Engineer: The target is a CHAD domain-containing protein from Gammaproteobacteria. Its site is mostly helical, with hydrophobic patches among many lysines and arginines.

Target sequence: MITLTPQEWLGLLTHLKKWVSNLRRASKQRKLESKSALRDVIKAVRKTTVYTRSLQQYRKTSLEQDSELSLLWTELSFKLDDLGLNKLAKRCHITGIYWSDPSQLDRDFLDKAEVGLSDIERLAKLNLQELN

Starting two-helix minibinder: DEIRRRPRFFANMLLLIAEEILTEMGEIVRRDYAGSDEEELEEVMRMIDSVAAFAISTAESILASL

The predicted pose of the binder on its target:
Amino acid sequence: MITLTPQEWLGLLTHLKKWVSNLRRASKQRKLESKSALRDVIKAVRKTTVYTRSLQQYRKTSLEQDSELSLLWTELSFKLDDLGLNKLAKRCHITGIYWSDPSQLDRDFLDKAEVGLSDIERLAKLNLQELN
Amino acid sequence: DEIRRRPRFFANMLLLIAEEILTEMGEIVRRDYAGSDEEELEEVMRMIDSVAAFAISTAESILASL
């Protein structure tokens, strides 16, 4: 049984309270950052979708939109990497590279990124069926 | 050509992104919410599912229009 003086006991309690408070604050911050990252994915997807529809309708690329989307996806990848989401961050980073310079991606890299395209399309259809 | 390739590439990347949202992000969020009540954890997991579904639906729409 550890015997502490009143002063030592007060110091220990103060330290423990501060340590617990710091842990709770850190956990709350990571929760907020995780939700923020999910919202950022929605925003990036929506903005990119508008541009891809514009490309299909007007059949003309825009250097300004390419540059803006490249930056948007790259910044998202940094945020995700900071959260420890390294695989998701890499996929967002590839998306950013593609908008700036599709020729920078070699064929082997693109093949790995599109692993099992038919399988992914099948899984996507199954997921949509489950949601309906 | 390049104008048709860009939407197709993006749709394929959306499917890969949705996969990691459901797997990698789901794992890390469960870790981060490990002190939370069940309702708070369920809310964020529903958000993960919703964002992944949005990405998949967007990819399907793009592929269907090619």
């Amino acid at each position: 049984m550890i015997t502490l003086t009143p002063q030592e006991w007060l110091g220990l309690l103060t330290h423990l309270k501060k340590w617990v408070s710091n842990l709770r604050r850190a956990s709350k911050q990571r929760k907020l950052e995780s939700k923020s990252a999910l919202r950022d994915v929605i925003k990036a997807v929506r903005k990119t979708t508008v541009y891809t529809r514009s490309l299909q309708q007007y059949r003309k690329t825009s250097l300004e939109q390419d540059s803006e989307l490249s930056l948007l996806w790259t910044e998202l990848s940094f945020k995700l990497d900071d959260l420890g989401l390294n695989k998701l961050a890499k996929r967002c980073h590839i998306t950013g590279i593609y908008w700036s310079d599709p020729s920078q991606l070699d064929r082997d890299f693109l093949d790995k990124a599109e692993v099992g395209l038919s399988d992914i399309e099948r899984l996507a259809k199954l997921n949509l069926q489950e949601l309906n | 050509d390049e104008i048709r390739r860009r939407p197709r590439f993006f749709a394929n990347m959306l499917l890969l992104i949705a996969e990691e949202i459901l797997t990698e992000m789901g794992e890390i969020v469960r870790r981060d919410y490990a002190g939370s009540d069940e309702e708070e954890l369920e809310e964020v997991m529903r958000m993960i599912d919703s964002v992944a579904a949005f990405a998949i639906s967007t990819a399907e729409s793009i592929l269907a229009s090619l």

Analyst: All the structures and binding effects here come from computation, not measurement.

Engineer: The start is our working design. What does I17V do? Binder I17, in helix 1, rests against target W73 and L88.

Analyst: Predicted binding is about unchanged, so I17 stays. Valine keeps target L88 but loses W73, suggesting that this particular contact is dispensable.

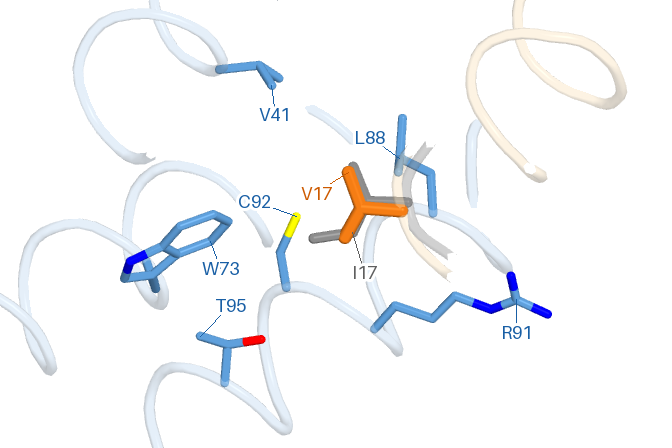
I17V near target W73 and L88, with the old side chain gray, the new one orange and target residues blue. Only one of the repeated predictions is pictured each time, with dashes for its possible hydrogen bonds; some don't hold up in repeat predictions, and the text doesn't count them.

Engineer: What about M13L+L16E? Binder M13 touches target R91 and I94, while L16 touches target A113 and R91, with a backbone hydrogen bond to the latter.

Analyst: The predicted effect is negative. The binder shifts, and its L13 meets target R91 and T95. Binder E16 gains a salt bridge to that arginine while E19 loses one. The glutamates may compete, though neither mutation is isolated.

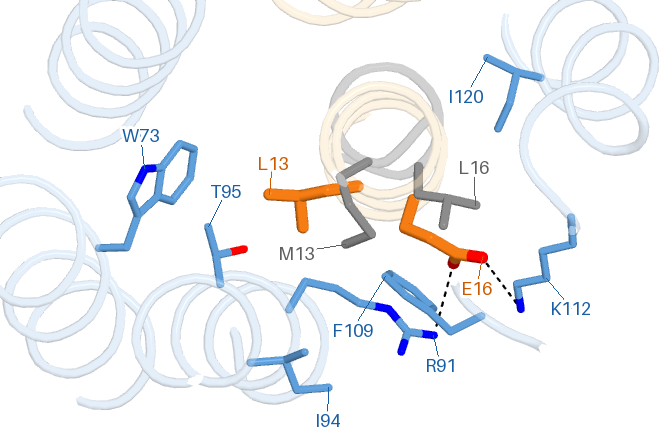
M13L+L16E near target R91, I94 and T95.

Engineer: And M25A? This methionine lies against target S34, L38 and L85.

Analyst: The predicted effect is neutral, and M25 remains. Alanine only grazes target L85 and L88, so the methionine's packing seems nonessential.

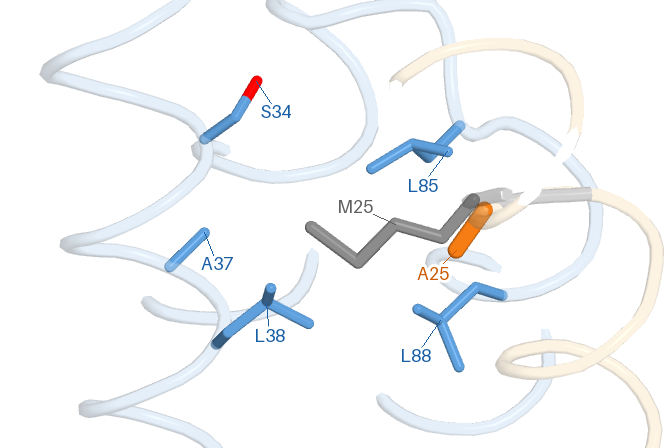
M25A near target S34, L38 and L85.

Engineer: In helix 2, V44E replaces a valine touching target K35. What happens?

Analyst: Predicted binding hardly moves, so V44 stays. Glutamate touches the same lysine without forming a salt bridge, which may be why the opposite charge adds nothing.

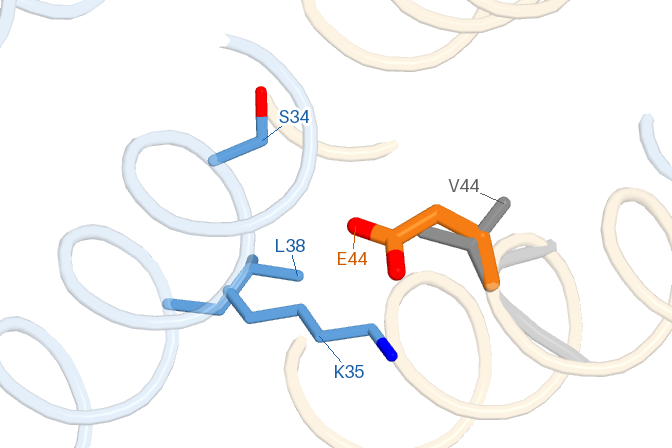
V44E near target K35, with the old binder overlaid on the new pose.

Engineer: How does E40W+V51W fare? Binder E40 pairs with target K31, and binder V51 sits against target L38, V41 and I42.

Analyst: It is predicted to weaken binding greatly. In a shifted pose, binder W40 meets target V20, and W51 no longer reaches target L38. The lost salt bridge, the added bulk or both could be responsible.

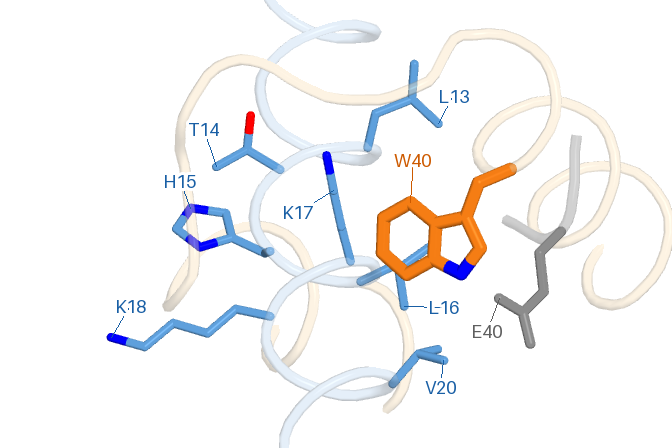
E40W near target K17, K18 and V20.

Engineer: And I21Y+S61K? Binder I21 contacts target L88, while S61 just brushes target R53.

Analyst: The predicted effect is strongly negative. The tyrosine reaches target L38 and L88, the lysine finds no steady partner, and the pose moves. The ring may be too large here, but the lysine could also contribute.

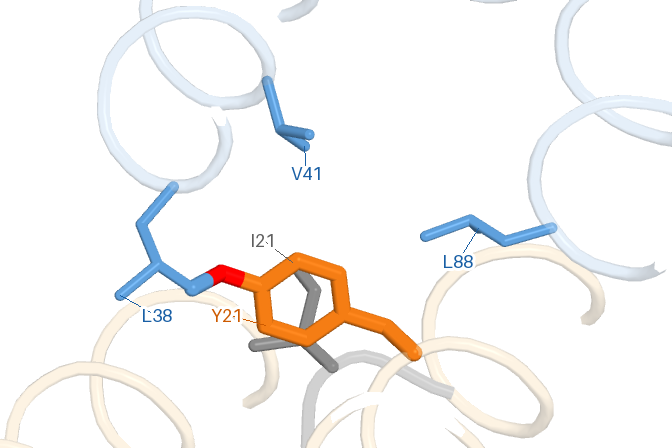
I21Y near target L38, V41 and L88.

Engineer: What if I17Q puts a polar group where isoleucine meets target W73 and L88?

Analyst: Little change is predicted, and I17 stays. Glutamine keeps both contacts and hydrogen-bonds to target T95. That bond may only repay the cost of removing the amide from water.

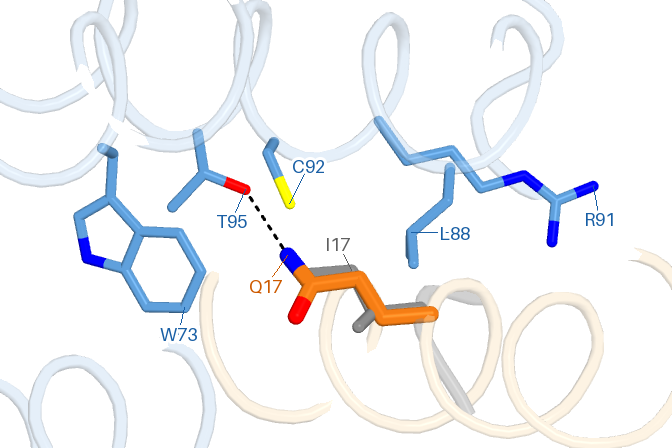
I17Q near target W73, L88 and T95.

Engineer: What about M47Q? This helix 2 methionine lies along target K35, L38 and R39.

Analyst: It is predicted to strengthen binding, and this mutant becomes the working design. Glutamine only skims target K35 and L38. A polar side chain may suit these partly charged surroundings, but the contacts don't explain the gain.

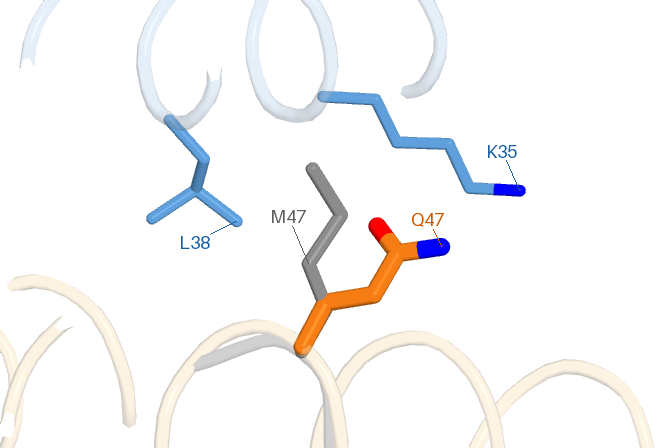
M47Q near target K35 and L38, with the old binder overlaid on the new pose.

Engineer: And L15Y+I21L? In the working design, L15 touches target A124, and I21 touches target L88.

Analyst: The predicted effect is positive, so both mutations carry forward. The tyrosine lies against target E121, and the leucine keeps target L88. Binder R8 gains target E114 and V115, and F9 gains target L110. Helix 1 may sit better, though neither mutation can take sole credit.

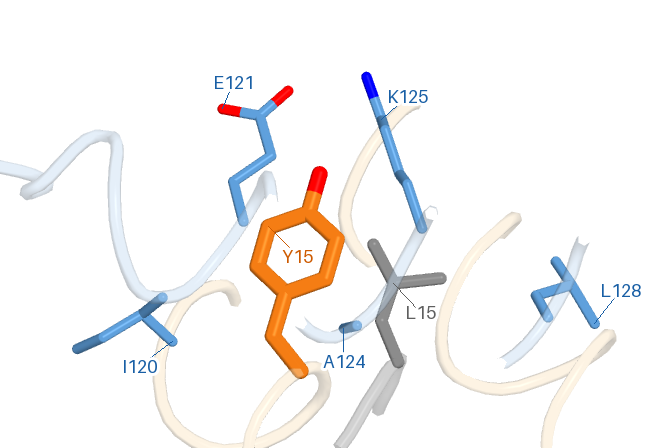
L15Y near target I120, E121 and A124.

Engineer: What does E20P+E24L do? Binder E20 touches target K87 and L88 and forms a salt bridge with R91. Binder E24 hydrogen-bonds to the target backbone at N86, K87 and L88.

Analyst: The predicted effect is severely negative. No reliable bound arrangement emerges, so new contacts are unknown. Proline probably disrupts helix 1, and neither replacement can reproduce the glutamates' polar interactions.

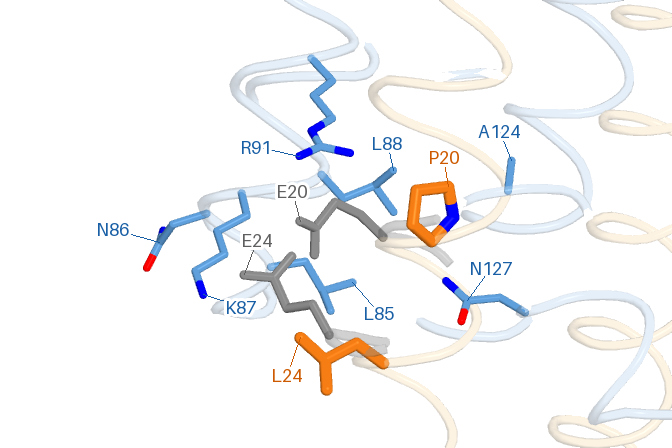
E20P+E24L overlaid on the earlier pose, near target N86, K87, L88 and R91.

Engineer: And R6V? Binder R6 lies against target L55, T61, Y98 and W99 and forms a salt bridge with D66.

Analyst: This mutation is predicted to weaken binding sharply. Valine retains target L55, Y98 and W99 but loses T61 and D66. Hydrophobic contact alone seems insufficient without the reach and positive charge.

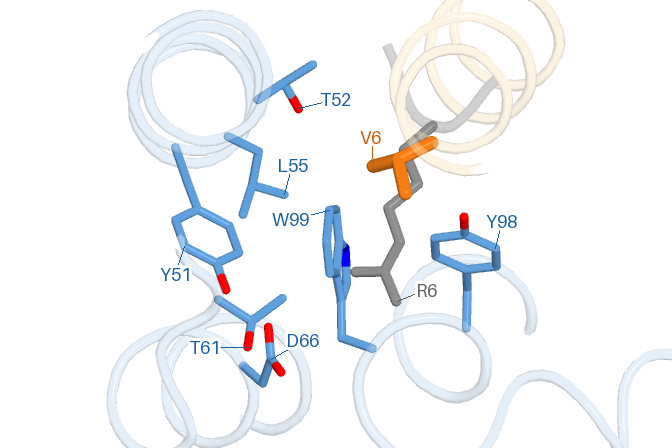
R6V near target L55, D66, Y98 and W99.

Engineer: How about Y15L+I17M? Binder Y15 touches target E121, and I17 still meets target W73 and L88.

Analyst: Binding is predicted to weaken. Leucine contacts target I120, methionine adds target R91 and C92, and binder R5, R8 and F9 each lose contact with a neighbor. Removing the tyrosine or lengthening residue 17 might unseat the start of helix 1.

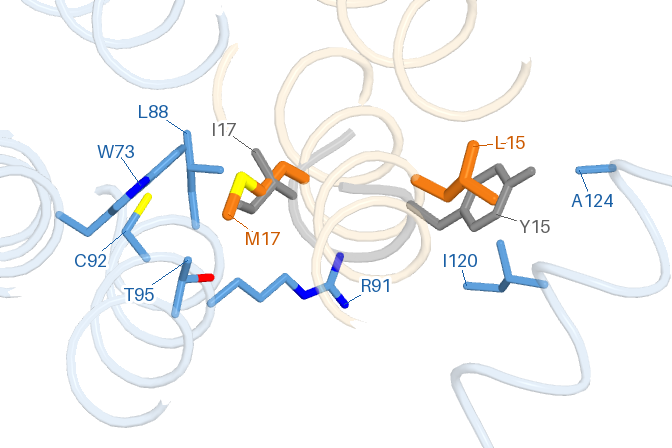
Y15L+I17M near target W73, C92 and I120.

Engineer: And Y33E+D49N? Binder Y33 rests on target K31, and D49 on target L131.

Analyst: A large negative effect is predicted. Glutamate has no steady partner despite the nearby lysine, and asparagine scarcely reaches target L131. Ring packing along the lysine may matter, but the two mutations can't be separated.

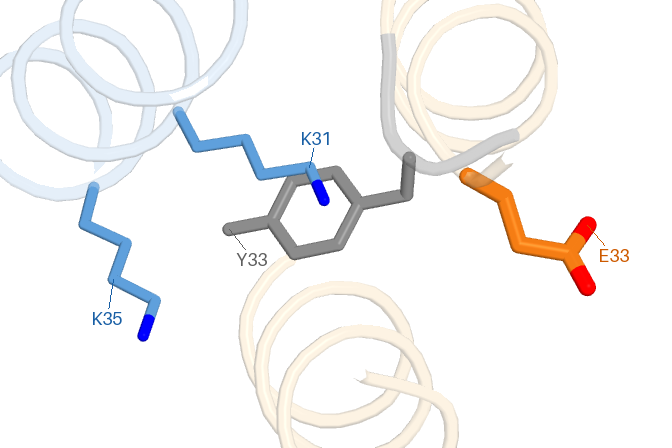
Y33E near target K31 and K35.

Engineer: What does V51Y do alone, where valine meets target L38, V41 and I42?

Analyst: Its predicted effect is negative. Tyrosine keeps target L38 and I42 but loses V41. This patch seems to fit a compact side chain better than a ring, consistent with the earlier tryptophan mutant.

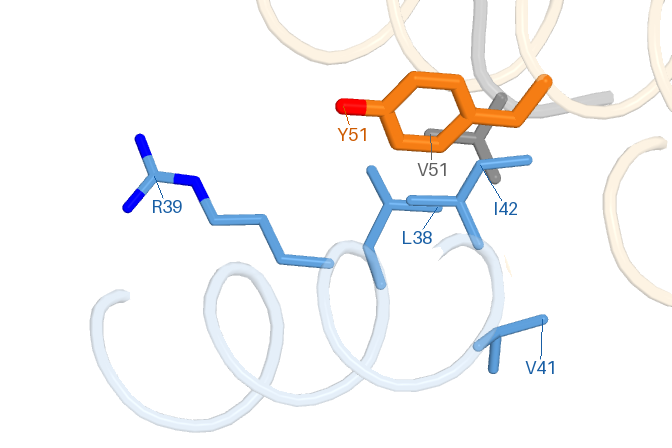
V51Y near target L38, V41 and I42.

Engineer: And R6K, replacing the arginine that pairs with target D66 beside Y98 and W99?

Analyst: Predicted binding holds level, and the working design keeps R6. Lysine preserves the salt bridge and the packing with target L55, Y98 and W99. Set beside valine, this suggests that a long, positive side chain is what counts.

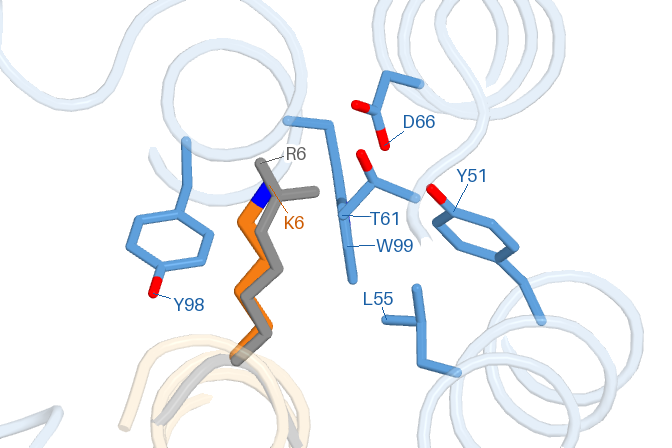
R6K near target D66, Y98 and W99.

Engineer: What about Y33D+I48F? Binder Y33 contacts target K31, and I48 contacts target L38.

Analyst: The pair is predicted to weaken binding substantially. The binder shifts, with aspartate just brushing target R25 and phenylalanine meeting target S34 and L38. Bulk may displace helix 2, or losing the tyrosine may hurt, though again that change isn't isolated.

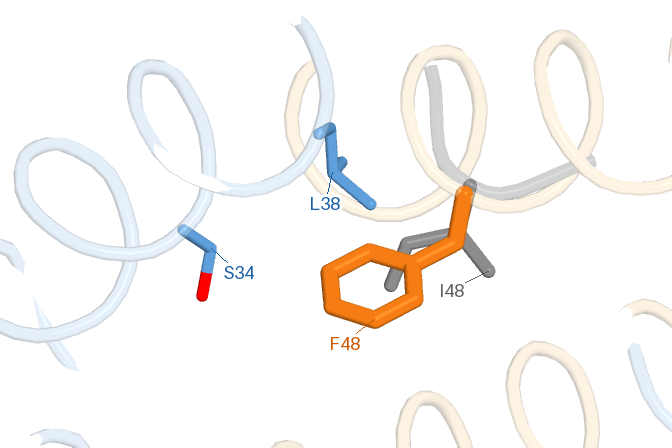
I48F near target S34 and L38, with the old binder overlaid on the new pose.

Engineer: And R8H+N12L? Binder R8 lies along target E114, V115 and G116, while N12 hydrogen-bonds to the backbone of target A113.

Analyst: Here the predicted effect is negative. The pose changes, histidine makes no lasting contact, and leucine meets target L117. Losing the arginine's reach, the hydrogen bond or both probably loosens this region.

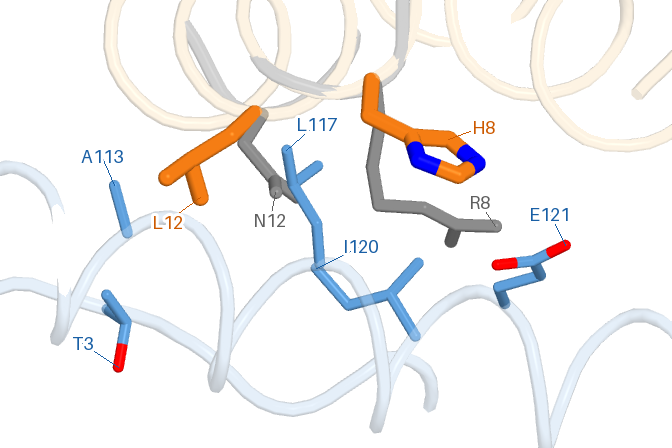
R8H+N12L near target A113 and L117, with the old binder overlaid on the new pose.

Engineer: How does E60L fare? Binder E60 forms a salt bridge with target K125 but sits near the like charge of target E121.

Analyst: It is predicted to weaken binding. Leucine contacts target I120 and A124, but the salt bridge is gone. That pairing may be worth more than the new packing and relief from repulsion.

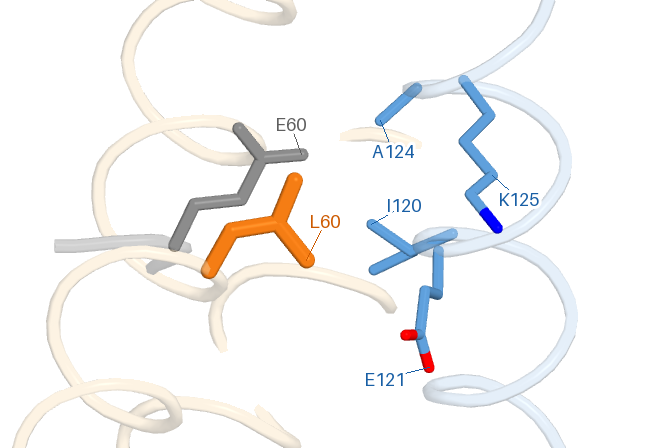
E60L near target I120, E121, A124 and K125.

Engineer: And I56V, trimming a helix 2 isoleucine that touches target A124?

Analyst: Essentially no change is predicted, so I56 stays. Valine has no steady target contact, suggesting that this one contributes little.

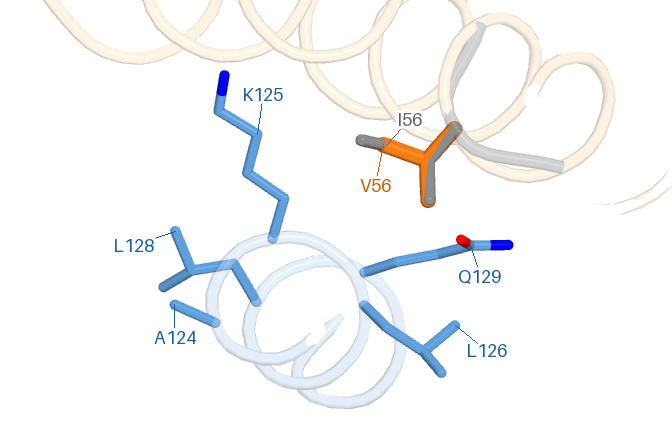
I56V near target A124 and L128.

Engineer: Which design is best overall?

Analyst: The one carrying L15Y+I21L+M47Q. It is predicted to bind far better than the start, with a confidently modelled interface.

Its sequence: DEIRRRPRFFANMLYLIAEELLTEMGEIVRRDYAGSDEEELEEVMRQIDSVAAFAISTAESILASL

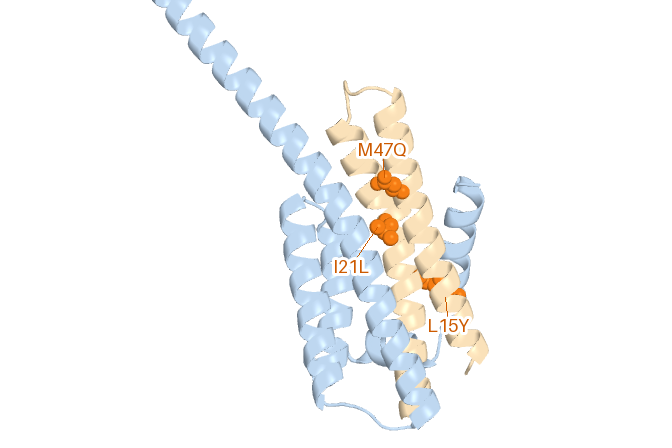
The final complex, with the target pale blue, the binder pale orange and side chains that differ from the start as orange spheres.

Engineer: What does this target want from a binder?

Analyst: The predictions favor hydrophobic packing bordered by well-placed polar groups. Single mutations give the clearest guidance. Binder position 6 needs a long, positive side chain to reach target D66, position 51 suits a compact hydrophobe against target L38, V41 and I42, and position 60 does better with glutamate near target K125 than with leucine.

Paired mutations support, less directly, keeping binder M13, L16 and E20 around target R91, binder N12 and E24 for hydrogen bonds to the target backbone, and binder R8 and Y33 for packing. The predictions also favor glutamine at binder position 47, and Y15 together with L21. Binder F9, F10 and F54 pack broadly in the model, but no mutant tests them.

Binder positions 17, 25, 44 and 56 tolerate some change. The predictions argue against large rings at 51 and, less certainly, rings at 21 or 48, acids at 33 and proline within helix 1. They give no reason to trade a salt bridge for extra hydrophobic contact.